# Fitting a minibinder to a Thermoprotei clan AA aspartic protease

This site on a clan AA aspartic protease from Thermoprotei posed a mixed chemical problem. Hydrophobic side chains lay among acidic and basic ones, beside backbone groups available for hydrogen bonding. A binder had to cover the oily surface while compensating any polar groups it took away from water.

Target sequence: MAFHVGITFAEVEISGRRYRALVDTGFNGELVVSRRVAEEAGLRPFRTRERVLADGRVVKTGVAVAVVKINGEETEAFVEILDELPLDVLIGVYALERLGYVVDPRTGRLEKIGMYLI

Starting minibinder, 65 residues: LKRRKRLVVEPSMLADLEELKSLPKRTYKISDDITLEVYKAPNALRVFVYVNGKAQLYLVVRVED

Backbone model:
Amino acid sequence: MAFHVGITFAEVEISGRRYRALVDTGFNGELVVSRRVAEEAGLRPFRTRERVLADGRVVKTGVAVAVVKINGEETEAFVEILDELPLDVLIGVYALERLGYVVDPRTGRLEKIGMYLI
Amino acid sequence: LKRRKRLVVEPSMLADLEELKSLPKRTYKISDDITLEVYKAPNALRVFVYVNGKAQLYLVVRVED
Repeated sequence: MAFHVGITFAEVEISGRRYRALVDTGFNGELVVSRRVAEEAGLRPFRTRERVLADGRVVKTGVAVAVVKINGEETEAFVEILDELPLDVLIGVYALERLGYVVDPRTGRLEKIGMYLI
Repeated sequence: LKRRKRLVVEPSMLADLEELKSLPKRTYKISDDITLEVYKAPNALRVFVYVNGKAQLYLVVRVED
């Protein structure tokens, strides 16, 4: 018997480069990437946004727009750049909802709406 | 099938500052060492857990069908 302890990943392609993204269903946003990923993908921020980290620090993210693939599905998305991100890519609830995904709490896998609810 | 509700509590890495500013907030001293700041969003509670005065954990609490 295998357990999945609240960690869900998805494959994300940003500007032709593939990354493993951590799914954060508590995050009200689209994508967040580290500085390194932003540089690799050639992201160009056009404004800033303020976020609060889990440790309470208020930080700024640069906001870019990119064409991304999430588990093979292409969409345009806001991609925020966060120097303090300790991983490559974070995917939030707004991107999941736009593409019709939910996280199956038993397996931690992304499933299309309808498949999970039957 | 009957509609079933479940409590979901999940850690999260990021909150939106402007959203938090717009939400009602209550602070609860749980113990000498632990305080919660609870923001009431329409469909969730956004909870910062403070240990000895420092935020250590951000949780999103909601009910799902």

All structures and outcomes described here were computed, and none reflects a measurement of binding.

In the starting model, a binder loop carrying S12 and M13 met target D24. The short strand that followed placed L14 against hydrophobic residues, paired its backbone with target V52 and led into a helix. Each mutant was built on, and compared with, the running best, initially this starting design.

## E10D

Shortening binder E10 to aspartate was predicted to be severely damaging. The glutamate, in the first strand, had hydrogen-bonded to target T25, but the mutant could not be placed reliably. Holding the negative charge closer to the backbone may have been unfavorable, although no contacts were available to test that idea.

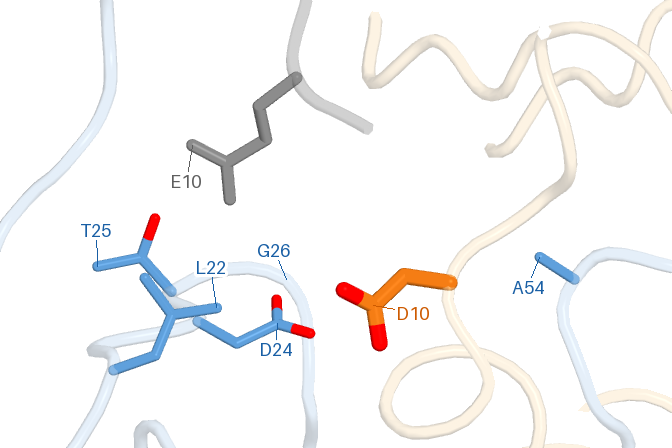
E10D laid onto the earlier pose, with the old side chain in gray, the new one in orange and target residues, including D24, T25 and G26, in blue. Only one of the repeated predictions is pictured each time, with dashes for its possible hydrogen bonds; a bond that most other predictions lack is treated as absent in the text.

## M13Y

The loop swap M13Y was predicted to be damaging. Methionine had rested against target P86, L87 and L90 while its backbone bonded to D24 and A54. Tyrosine preserved all of this and also reached target L22, so lost contacts did not explain the result. Perhaps the rigid ring fitted less comfortably than a flexible chain.

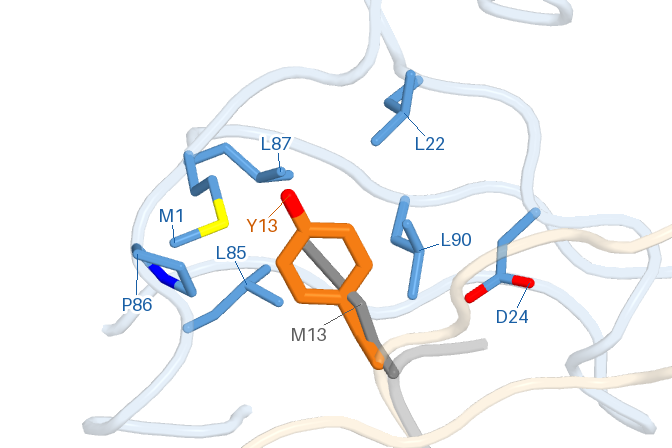
M13Y among target L22, D24, P86, L87 and L90.

## A15M and L17A

Together, A15M and L17A were damaging in the prediction. Binder position 15 kept its backbone bond to target V52. In the helix, alanine 17 made a backbone bond to target E50 and touched E50 and R51, but gave up leucine's packing with V52 and V58. Binder L14 also lost target L82. Reduced hydrophobic coverage was a plausible cause, though neither swap was tested alone.

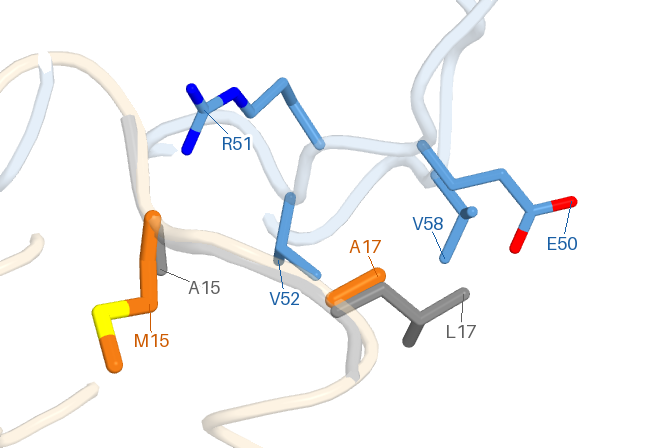
L17A and A15M beside target E50, R51, V52 and V58.

## L14M

The swap L14M was predicted to be advantageous, and this mutant became the running best. From the binder's short second strand, leucine had contacted target F27, V32 and L82. Methionine retained these and added R51 and L53. Its longer, unbranched side chain probably filled this largely hydrophobic patch more completely.

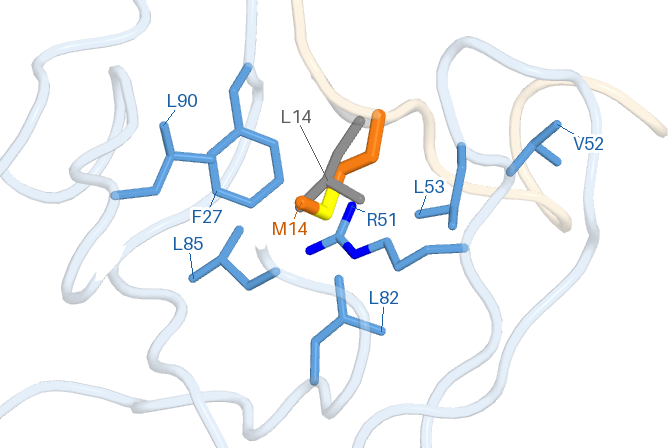
L14M with target F27, R51, L53 and L82.

## D16N and R46Y

Combining D16N with R46Y was predicted to be severely damaging. Binder D16 had formed a salt bridge with target R49, whereas binder R46, in the fifth strand, had only grazed target G26 and N28. No dependable arrangement emerged for the mutant. Neutralizing the aspartate would remove the charge pairing, but the new tyrosine could also have contributed.

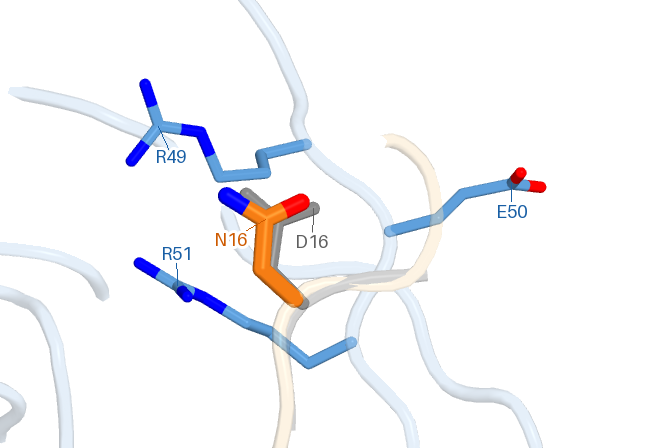
D16N near target R49, E50 and R51.

## E19P and L20E

Heavy damage was predicted for the helix swaps E19P and L20E. Beforehand, binder E19 had brushed target N28, and L20 had leaned on target V52. Afterward, the binder's placement was uncertain. Proline can disturb a helix, and glutamate is a poor partner for valine, so either swap might have been responsible.

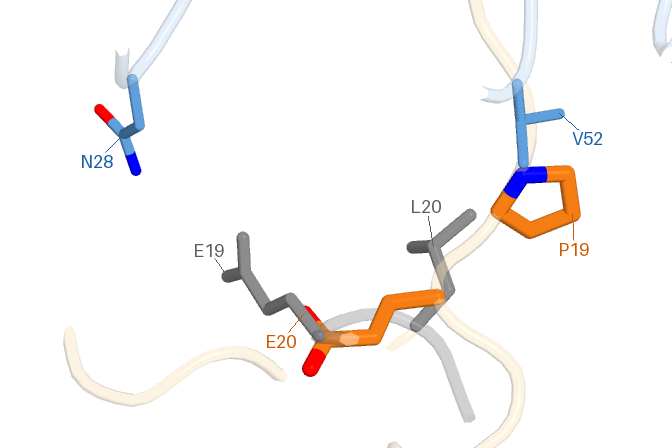
L20E and E19P laid onto the earlier pose, with target N28 and V52.

## K5E and L7K

The pair K5E and L7K was predicted to be tolerated, with essentially no change, and was not carried forward. Binder K5, in a loop, and L7, in the first strand, had made only glancing contact with target M1 and F3, respectively. Neither replacement found a lasting partner, suggesting that this edge contributed little.

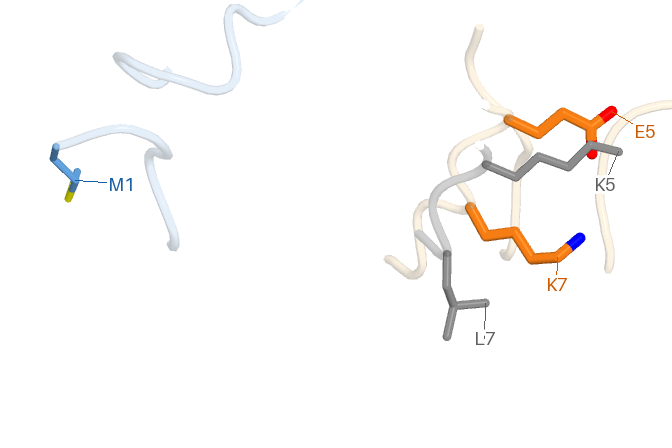
L7K and K5E with target M1.

## E10V and M14F

The mutant carrying E10V and M14F was predicted to be damaging. Valine gave up the hydrogen bond to target T25 and only skimmed D24, T25 and G26. Phenylalanine met the same target residues as methionine, though with a bulkier, stiffer shape. This comparison alone could not separate the two effects.

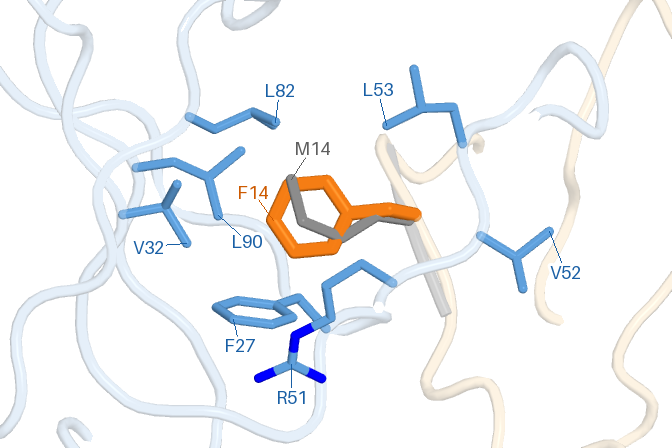
M14F among target F27, V32, R51, L53 and L82.

## A55Y

In the binder's sixth strand, A55Y was predicted to be highly damaging. Alanine had sat against target D55, and the tyrosine mutant yielded no trustworthy docking geometry. A space that accommodated a methyl group may have been too tight for an aromatic ring.

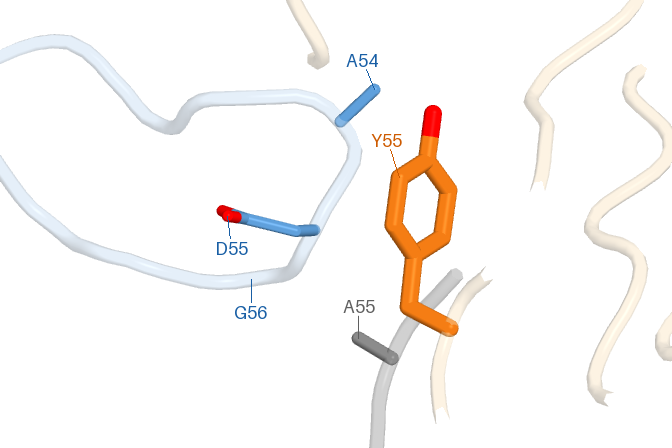
A55Y beside target A54, D55 and G56.

## M13L

The prediction for M13L was damaging, despite the similar hydrophobicity of the two residues. Leucine preserved the backbone bonds and contact with target L90, but lost L85, P86 and L87, which methionine reached in the running best. A new salt bridge between binder D16 and target R51 did not compensate. The shorter, branched side chain apparently lacked the necessary reach.

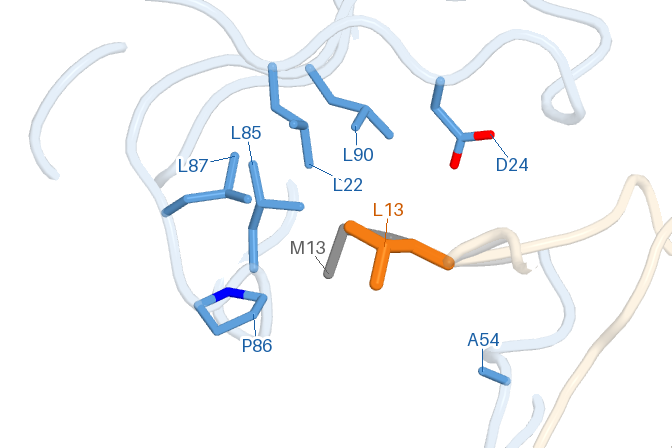
M13L with target D24, A54, L85, P86, L87 and L90.

## L20M

Swapping in methionine with L20M was predicted to be damaging. Leucine's contact with target V52 disappeared, and methionine found no consistent replacement. Elsewhere, binder D16, E19 and R46 gained polar interactions with target R51, N28 and G26, respectively. The compact hydrophobic contact from the helix seemed to matter more than these additions.

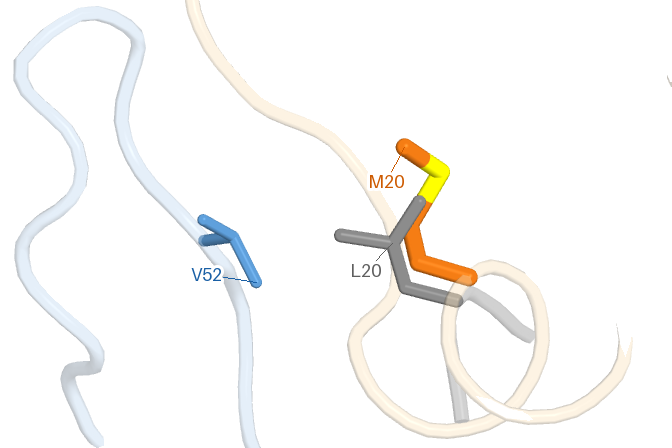
L20M beside target V52.

## L17Y and L57S

Together, L17Y and L57S were predicted to be advantageous, and both entered the running best. Tyrosine kept the backbone bond to target E50 and the packing with E50, V52 and V58, while adding R51. In the binder's sixth strand, position 57 touched target A54 only lightly, before and after. The ring's broader coverage offered a likely explanation, but the pairing left the credit unresolved.

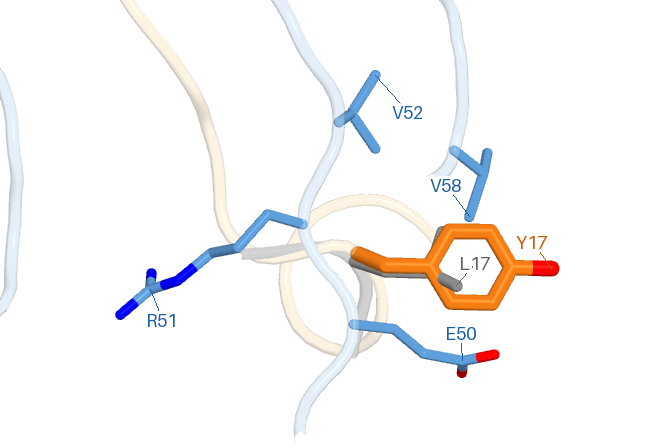
L17Y with target E50, R51, V52 and V58.

## L1V and E19L

A damaging effect was predicted for L1V with E19L. Binder position 1 had no persistent target contact in either form. E19 had hydrogen-bonded to target N28, which leucine's side chain could not do, and no packing took its place. That loss was the more evident suspect, although it was not isolated.

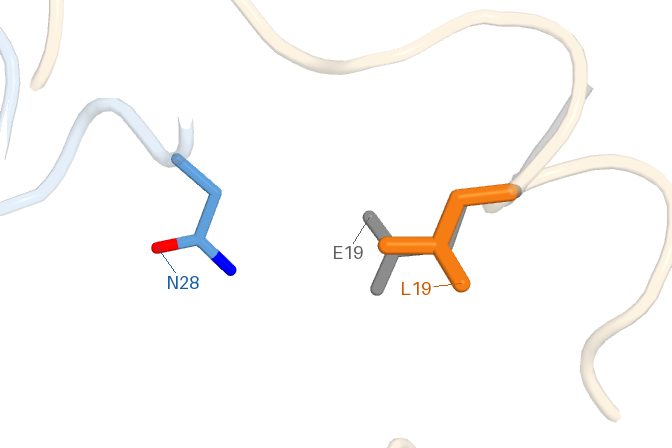
E19L near target N28.

## M13E

The swap M13E was predicted to be severely damaging. The backbone bonds to target D24 and A54 survived, as did contact with L90, but packing with L85, P86 and L87 vanished. Binder M14 also lost target L82. A carboxylate was probably costly to bury among hydrophobic residues and near an aspartate.

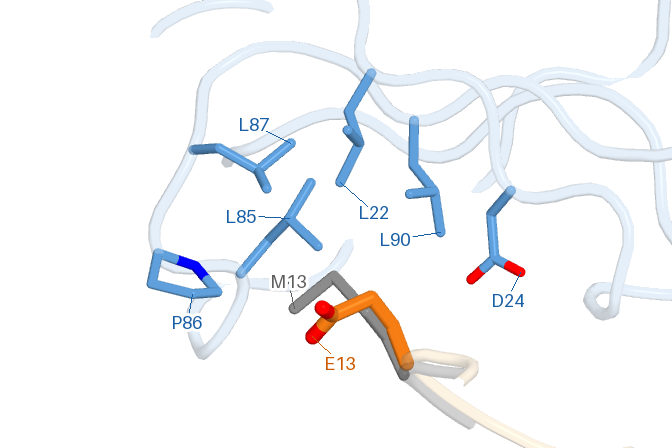
M13E among target D24, L85, P86, L87 and L90.

## M13L and R46G

Pairing M13L with R46G was strongly damaging in the prediction. Leucine again lost target L85, P86 and L87, while glycine removed arginine's faint contacts with target G26 and N28. Binder F48 gained contact with target A54. The drop exceeded that for M13L alone, possibly because glycine loosened the binder's strand, though the running best had also changed in between.

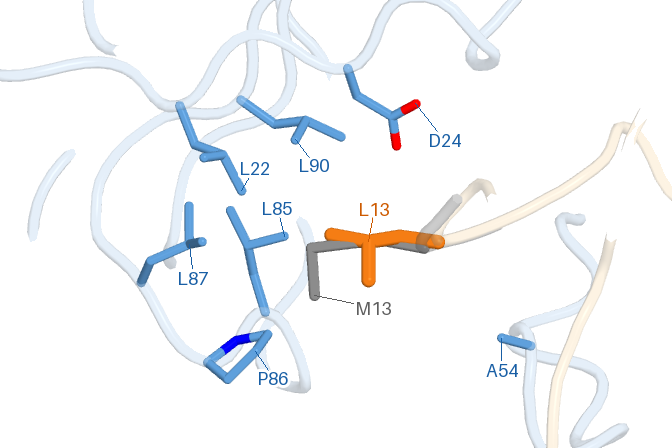
M13L beside target L22, L85, P86, L87 and L90.

## E10V

On its own, E10V was predicted to be advantageous and was carried forward. Valine surrendered glutamate's hydrogen bonds to target T25 and G26, touching both only lightly, while binder R62 gained a bond to the T25 backbone. Removing a negative charge near target D24 may have helped, as may valine's preference for strands, and both ideas fitted the E10D result. The outcome also pointed to M14F as the liability in the earlier pair, albeit on a different background.

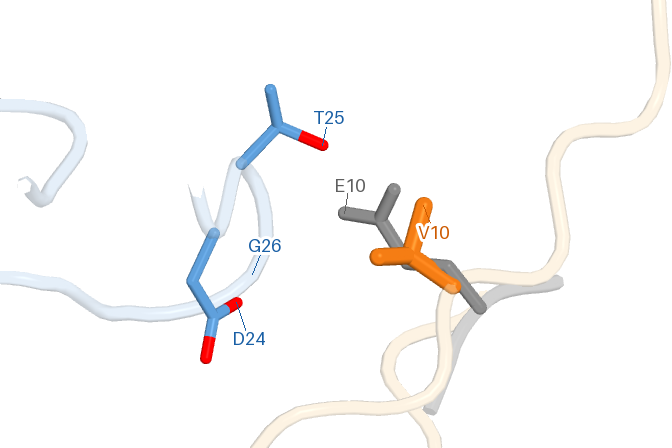
E10V with target D24, T25 and G26.

## The resulting design

The overall best design carried E10V, L14M, L17Y and L57S. Relative to the start, the combination was predicted to be strongly advantageous, and its interface was modelled with confidence.

Final sequence: LKRRKRLVVVPSMMADYEELKSLPKRTYKISDDITLEVYKAPNALRVFVYVNGKAQSYLVVRVED

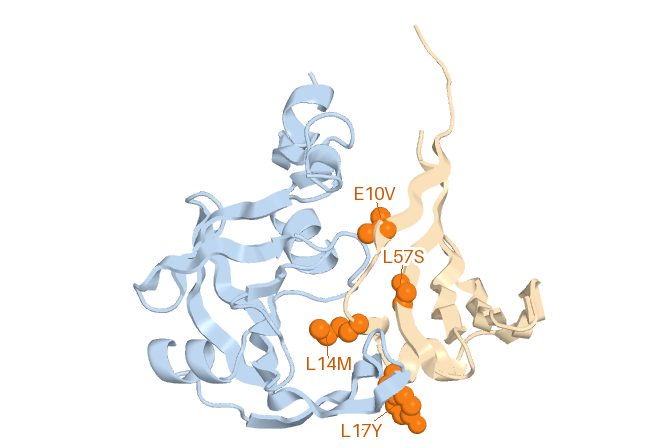
The whole final complex, with the target in pale blue, the binder in pale orange and the side chains changed from the start as orange spheres.

## What this target wants from a binder

The predictions favored a binder segment held by backbone hydrogen bonds from positions 13, 15 and 17 to target D24, A54, V52 and E50. Along it, flexible methionines suited positions 13 and 14, one reaching target L85, P86, L87 and L90, the other the patch around F27, L53 and L82. In the helix, the preferred designs covered target V52 with tyrosine at 17 and leucine at 20.

Around this core, the favored design had uncharged valine at 10 and small alanine at 55. It also had polar links from binder S12 to target D24, D16 to target R49 and R62 to target T25, though their individual contributions were not isolated.

The predictions argued against tyrosine, leucine and especially glutamate at 13, aspartate at 10, methionine at 20 and a large ring at 55. Paired swaps gave less direct warnings against phenylalanine at 14, alanine at 17, neutralizing D16, replacing E19 or R46, and putting a charge at 20.